Interviewer: Which surface of the target does the binder cover?

Designer: A helical patch and the neighbouring loops and strands of a Nocardiopsis protein containing a resolvase/invertase-type recombinase catalytic domain. All structures and binding outcomes here are computed, with no experiment behind them.

Interviewer: The target sequence is: MTPLASRPLAYGYMRIIGVGDRFRMTLLHRQMSAFARGQEFTLGQVFVEVPTCRESSFERLVSRLKQGDATELIVPTLDHFTRFPSLQEGVVAQIEALGVTVWVVGD

The starting binder, a nanobody, is: EVQLVESGGGLVQPGRSLTLSCAASGFTIDNYIMGWYRQAPGKQRELVAAILRESTHYADSVKGRFTISRDNAKNSIYLQMNSLRPEDTALYYCAADTIGFGRRYWGQGTQVTVSS

The predicted pose of the binder on its target:
């Protein structure tokens, strides 16, 4: 009797802030996809935060993570969570409290 | 509707202490970067302290004298201000930022005056 193997489900999160947003989004998504392949994760939805949207993509990500299907979260750098570097660990701790591991591609 | 209500400001002598409070309604503070800002006459508004969960950030001018804290049960944050100096005189504002590109919400401010 052999247990079924499954790859962990990962979501992504990124923030897009300026001119050339489409190119930067594509580049970051490719980097996150390559990282997920290297870790043998299945990459699911990548949540994109944009400054002109009234709805928070981070809050939608947290709601999705609470469903429990994903165990991994991939970000380009921790700067995507907050501009305050000393608070970035607080965001990571919030996500890890949901049972999700945070992975940083750019490091 | 999001609201932030500050209290606890006043007139105090140099070297004394004061505690500011900020009660939040319309959201839970767990997922927000909560902060205190201040604006002295003729100056730009500046960050004093910020907190997210267990992580804190302080301006250099207040490090070691001020402590930000939170109480999730009361949905509130606090600023303990010790060893107050005349240069701490300002209108103090509570603020909430969402993670990422959050909307920033402001309170109306509470005045702190440090004078002999």
């Amino acid at each position: 009797m052999t247990p079924l193997a499954s790859r962990p489900l990962a979501y992504g999160y990124m923030r897009i802030i300026g001119v050339g947003d489409r190119f930067r989004m594509t580049l970051l998504h490719r980097q996150m996809s390559a990282f997920a392949r290297g870790q043998e994760f299945t990459l699911g939805q990548v949540f994109v935060e944009v400054p002109t949207c009234r709805e928070s993509s981070f809050e939608r990500l947290v709601s999705r993570l609470k469903q429990g299907d994903a165990t991994e979260l991939i970000v380009p750098t921790l700067d995507h969570f907050t501009r305050f570097p000393s608070l970035q660990e607080g965001v990571v701790a919030q996500i890890e409290a949901l049972g999700v591991t945070v992975w940083v591609v750019g490091d | 509707e999001v609201q932030l209500v500050e209290s606890g400001g006043g007139l105090v002598q140099p070297g004394r202490s004061l505690t500011l409070s900020c009660a939040a309604s319309g959201f839970t503070i767990d997922n927000y970067i909560m902060g205190w800002y201040r604006q002295a006459p003729g100056k730009q508004r500046e960050l004093v302290a910020a907190i997210l969960r267990e992580s804190t950030h302080y301006a250099d001018s207040v490090k070691g004298r001020f402590t930000i804290s939170r109480d999730n049960a009361k949905n509130s944050i606090y600023l303990q201000m010790n060893s107050l100096r005349p240069e701490d005189t300002a209108l103090y504002y509570c603020a909430a930022d969402t993670i990422g590109f959050g909307r920033r919400y402001w309170g109306q401010g509470t005045q702190v005056t440090v004078s002999s």

How do they meet?

Designer: Numbering each chain sequentially, binder I33, L47 and L52 cover target F84, L87, G90 and V91, while the CDR3 loop reaches target R15, F58, F81 and R83. This design is the current lead until a mutant outranks it.

Interviewer: Are I to L at position 33 and I to A at 99 likely to make the binder stickier?

Designer: No, it is predicted to be less sticky. In the lead, I33 touches target L87, and I99 nestles against target F58, F81 and V91. The mutant has no reliable placement. Alanine may underfill that hydrophobic patch, but either edit could be responsible.

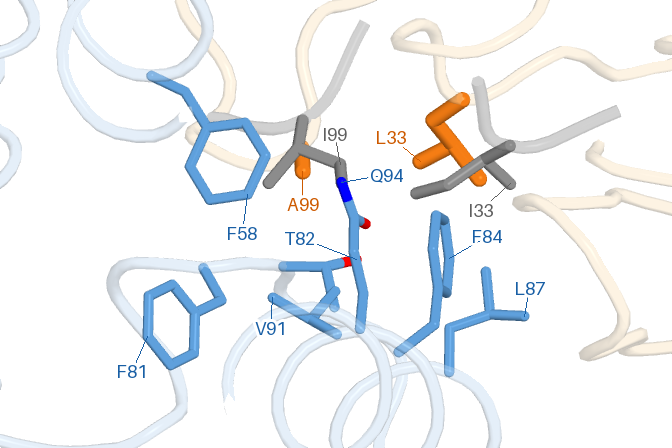
I to L at 33 and I to A at 99 near target F58, F81 and L87, with old side chains gray, new ones orange and target residues blue. In every panel, a dashed line is a polar contact in that particular model; some don't hold up in repeat predictions, and the text doesn't count them.

Interviewer: What's the verdict on L to W at position 52 with G to H at 100?

Designer: Unfavorable: much weaker predicted binding. The lead's L52 lies against target G90 and V91, and its G100 hydrogen-bonds to target F81, backbone to backbone. Larger residues may crowd these close approaches, though the mutant's position is uncertain.

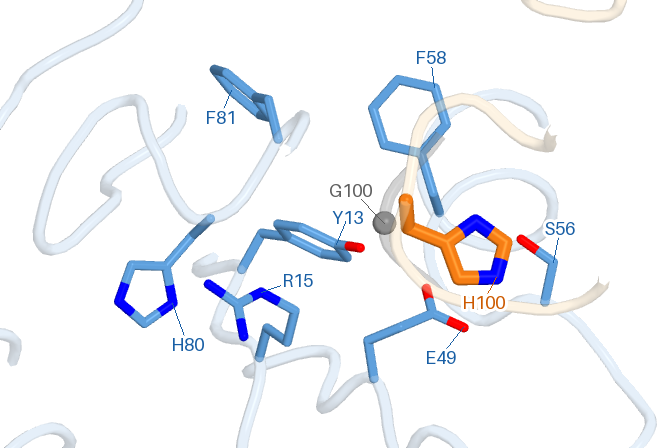
G to H at 100, with target R15, H80 and F81.

Interviewer: In which direction does H to E at position 57 push binding?

Designer: Upward, by prediction, making this the current lead. This CDR2 residue keeps its hydrogen bond to target S86 and now also rests against target F84, S86 and L87. Flexible glutamate plausibly fits better while accepting a bond from the serine. Elsewhere, binder F101 shifts toward target T82 and R83, and binder N31 loses its bond to target Q94.

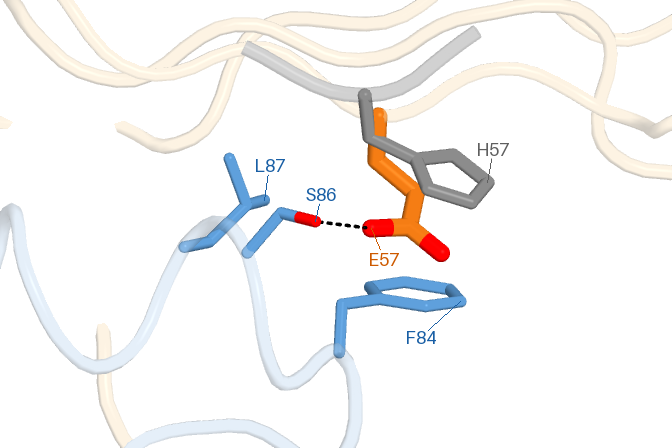
H to E at 57, with target F84, S86 and L87.

Interviewer: True or false: S to F at position 55 with G to S at 102 weakens binding.

Designer: False, modelled binding strengthens, and both edits carry forward. Serine 55 touches target L87, whereas phenylalanine covers target E89 and G90, where glycine may leave room for a ring. Binder 102 goes from grazing target E49 to resting on it. This pair alone cannot apportion credit.

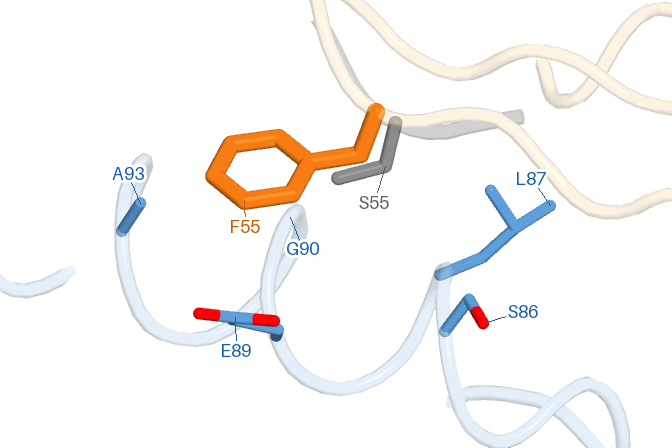
S to F at 55, with target L87, E89 and G90.

Interviewer: Do D to E at position 97 and F to S at 101 leave binding better or worse?

Designer: Better, as predicted, and both join the current lead. Binder D97 by now only brushes target F84, while the longer glutamate forms a salt bridge with target R83. Binder 101 gives up packing against target R15, T82 and R83, a loss the charge pair may outweigh.

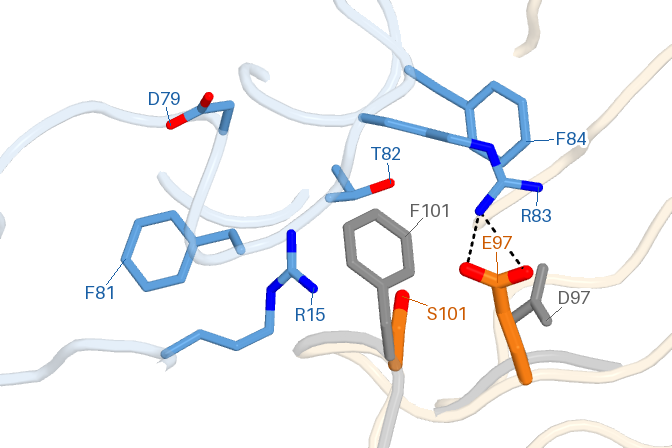
D to E at 97 and F to S at 101, with target R15, R83 and F84.

Interviewer: Suppose someone swaps D to S at position 30. Is that an upgrade?

Designer: More of a wash in the predictions, so the lead stays. Neither side chain at this CDR1 position keeps in contact with the target.

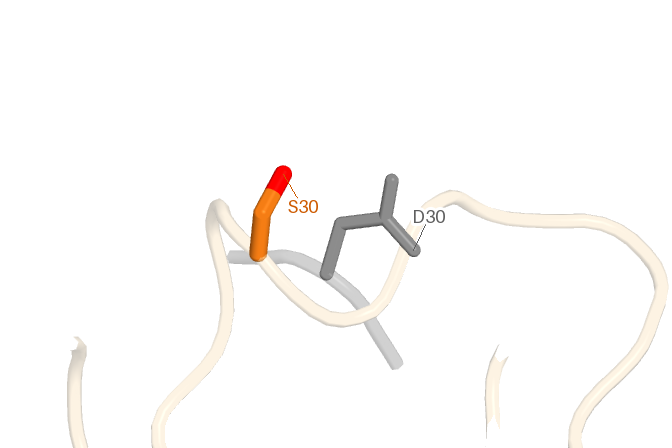
D to S at 30, with no target residue close enough to draw.

Interviewer: Is S to Y at position 102 likely to make the binder stickier?

Designer: No, expected binding is about unchanged, and the lead keeps serine. Tyrosine trades target E49 for R15, T82 and R83, adding hydrogen bonds to the target backbone. Meanwhile binder Y37 loses its bond to target R83, and binder A50 leaves target F84, so gains and losses may cancel.

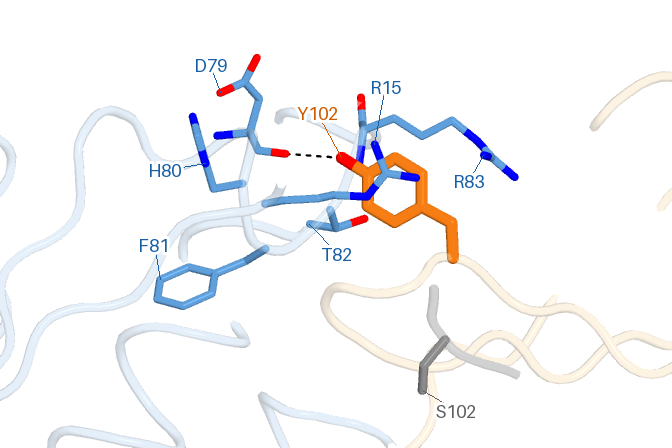
S to Y at 102 near target R15, T82 and R83, with the old binder laid onto the new pose.

Interviewer: What's the verdict on G to F at position 100 with R to W at 104?

Designer: Unfavorable, with far weaker computed binding and no dependable pose. Replacing binder R104 removes a positive charge near target R83, which could help, but a ring at 100 may disrupt the backbone bond to target F81.

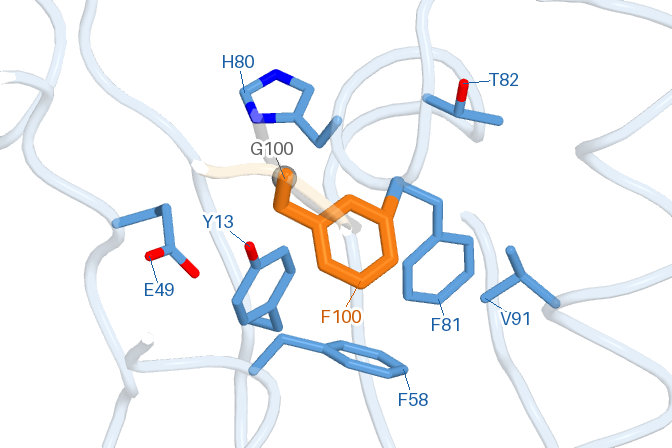
G to F at 100, with target Y13, F58 and F81.

Interviewer: Which way do F to L at position 55 and S to R at 101 push binding?

Designer: Downward, in the model. The lead's F55 spans target L87, E89 and G90, and leucine retains only E89. Binder 101, previously skimming target R83, now puts positive charge beside target R15. Lost packing and repulsion could both contribute.

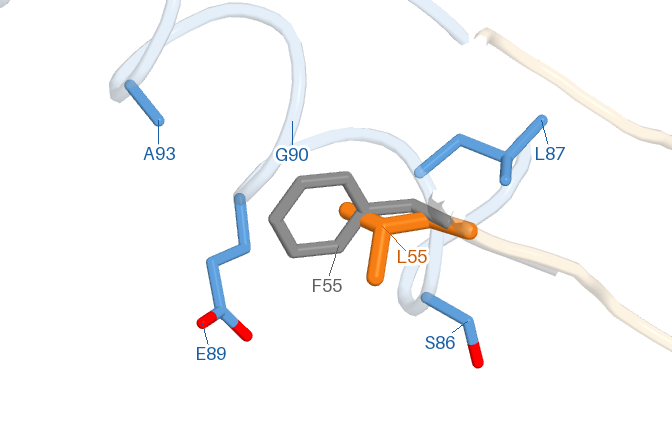
F to L at 55, with target L87, E89 and G90.

Interviewer: True or false: F to A at position 55 with E to S at 97 weakens binding.

Designer: True, predicted binding falls. Alanine keeps only target L87. Target R83 loses both its salt bridge to binder 97 and its hydrogen bond from binder Y37, so the shorter side chains seem to loosen separate parts of the interface.

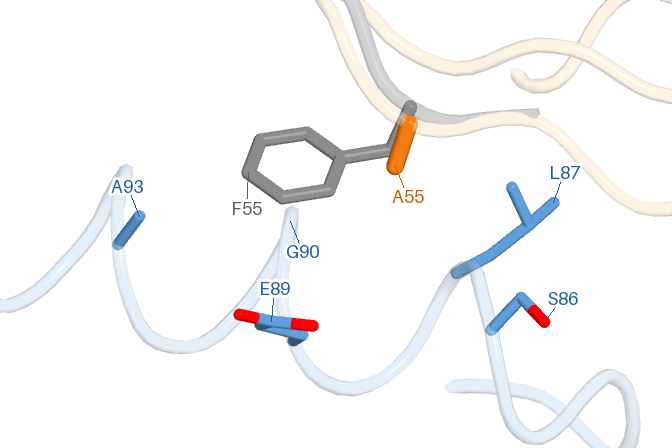
F to A at 55, with target L87, E89 and G90.

Interviewer: Do G to E at position 100 and R to G at 104 leave binding better or worse?

Designer: Far worse, by prediction. The like charge near target R83 goes, but the glycine bonded to target F81 again acquires a side chain. Crowding is only an inference, because this mutant cannot be placed reliably.

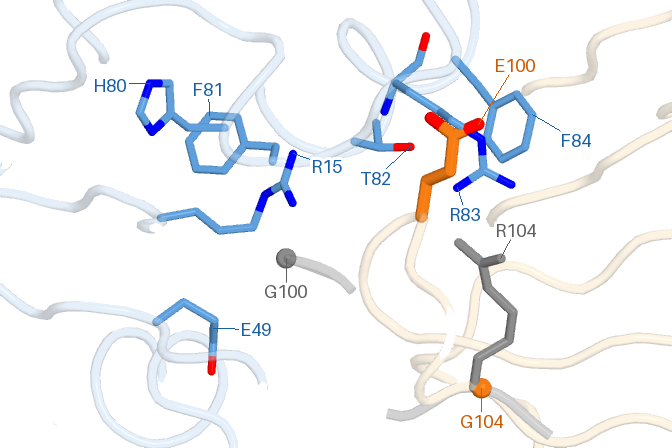
G to E at 100 and R to G at 104, laid onto the lead's pose near target F81 and R83.

Interviewer: Would G to R at position 100, alone, be an upgrade?

Designer: No, a large predicted downgrade, with no trustworthy pose. Replacing this glycine is therefore enough by itself. Its small size or backbone flexibility probably lets the loop reach target F81.

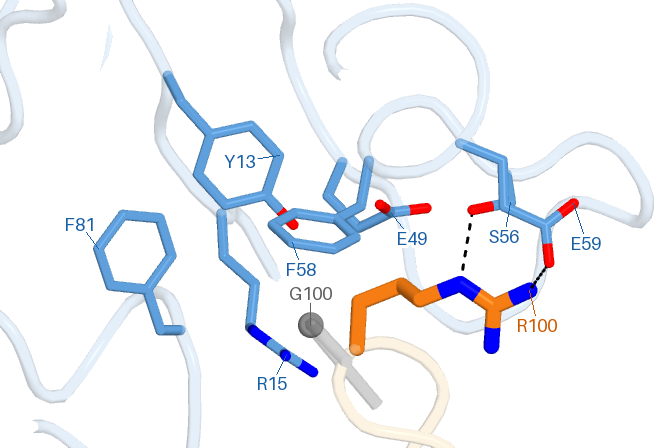
G to R at 100, with target R15, E49 and F81.

Interviewer: Are F to R at position 55 and R to I at 103 likely to make it stickier?

Designer: No, modelled binding stays similar, and the lead stands. Arginine 55 still covers target E89 and G90, perhaps using its long hydrocarbon stem in place of the ring. Binder 103 swaps a glancing contact with target R54 for one with R83, while binder S101 and S102 gain bonds to the backbone of target P51.

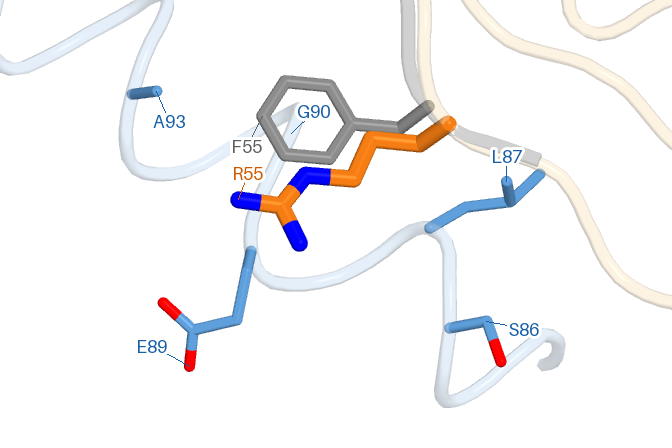
F to R at 55, with target E89 and G90.

Interviewer: What's the verdict on F to V at position 55 with E to L at 57?

Designer: Unfavorable: much weaker expected binding, and no settled placement. Leucine cannot reproduce glutamate's side-chain hydrogen bonds to target S86, and valine may cover less of the helix than phenylalanine. Their separate costs are unknown.

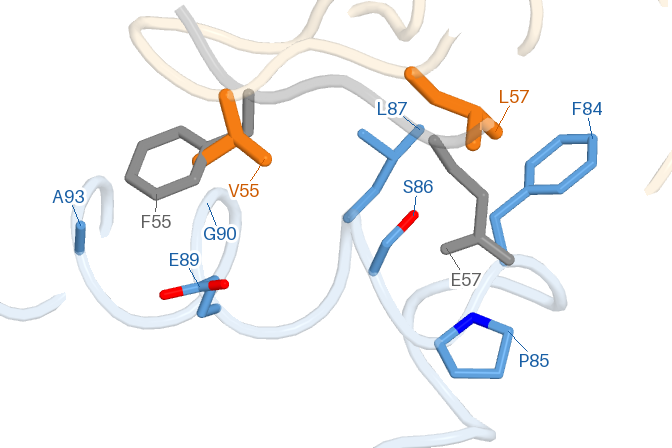
F to V at 55 and E to L at 57, with target S86, E89 and G90.

Interviewer: In which direction does S to G at position 102 push binding?

Designer: Upward, by prediction, so the starting glycine returns to the current lead. It gives up contact with target E49, which binder S101 takes over. Binder R103 bonds to the backbone of target C53, and binder R53 meets target Q94. Glycine may let the loop settle, suggesting that phenylalanine 55 accounts for the earlier paired gain.

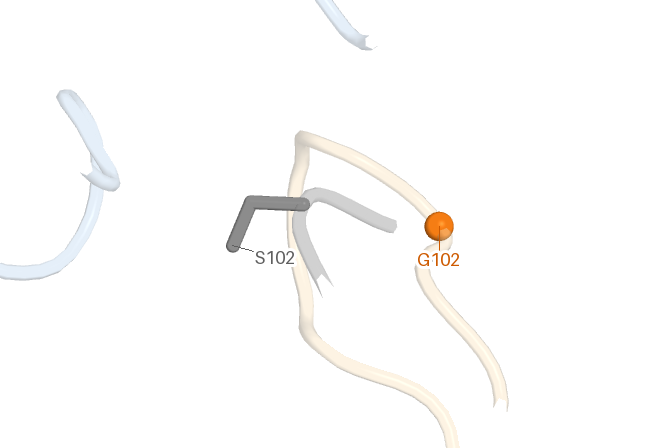
S to G at 102, with the old binder laid onto the new pose and no target residue close enough to draw.

Interviewer: True or false: N to F at position 31 weakens binding.

Designer: False; computed binding barely shifts, and the lead keeps asparagine. That residue only grazes target Q94, whereas phenylalanine contacts target F58, V62, Q94 and L98. However, binder A50 and L52 lose target F84 and L87 respectively, possibly offsetting the gain.

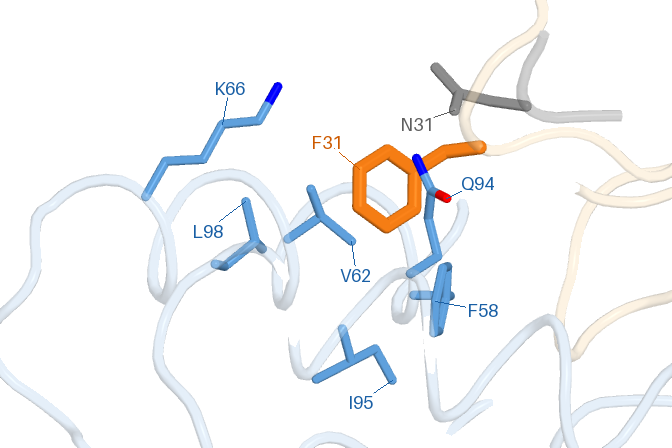
N to F at 31, with target F58, V62, Q94 and L98.

Interviewer: Do I to N at position 99 and G to R at 100 leave binding better or worse?

Designer: Far worse in the predictions, with no credible pose. Polar asparagine seems poorly suited to isoleucine's place against target F58, F81 and V91, but arginine at 100 is already very costly alone.

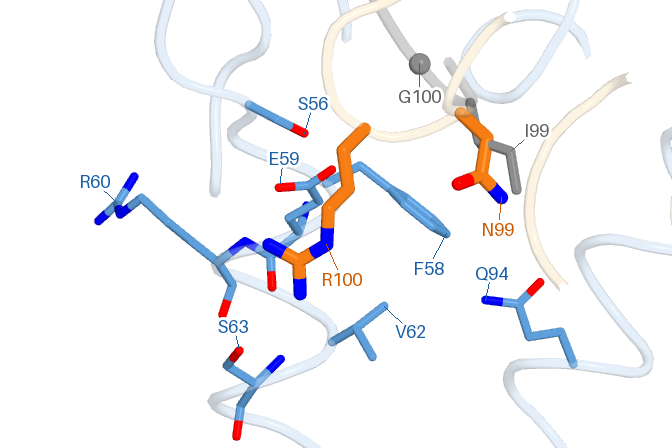
I to N at 99 and G to R at 100, laid onto the lead's pose, with target F58, E59 and V62.

Interviewer: Which design ranks best overall?

Designer: The one carrying F55, E57, E97 and S101, with a confident modelled interface and far better predicted binding than the start: EVQLVESGGGLVQPGRSLTLSCAASGFTIDNYIMGWYRQAPGKQRELVAAILREFTEYADSVKGRFTISRDNAKNSIYLQMNSLRPEDTALYYCAAETIGSGRRYWGQGTQVTVSS

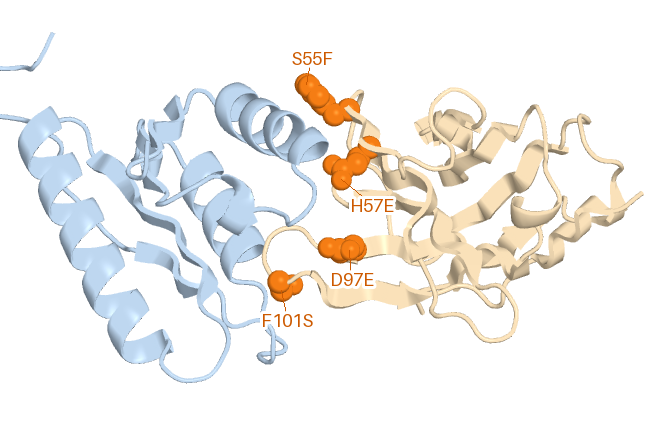
The final complex, with the target pale blue, the binder pale orange and side chains that differ from the start as orange spheres.

Interviewer: What does this target want from a binder?

Designer: The predictions favor glycine at binder 100 against the backbone of target F81, glutamate at 57 bonding to target S86, and glycine over serine at 102. Paired edits also point to glutamate at 97 for target R83 and a large side chain at 55 spanning target E89 and G90. Hydrophobic binder I33, L47, L52 and I99 cover the nonpolar patch, though none is varied alone.

The predictions argue against replacing binder G100 and, less certainly, against a small or polar residue at 99, leucine at 57, or positive charge at 101 near target R15. Extra aromatic contacts at binder 31 or 102 bring no clear predicted gain, perhaps because they displace existing ones.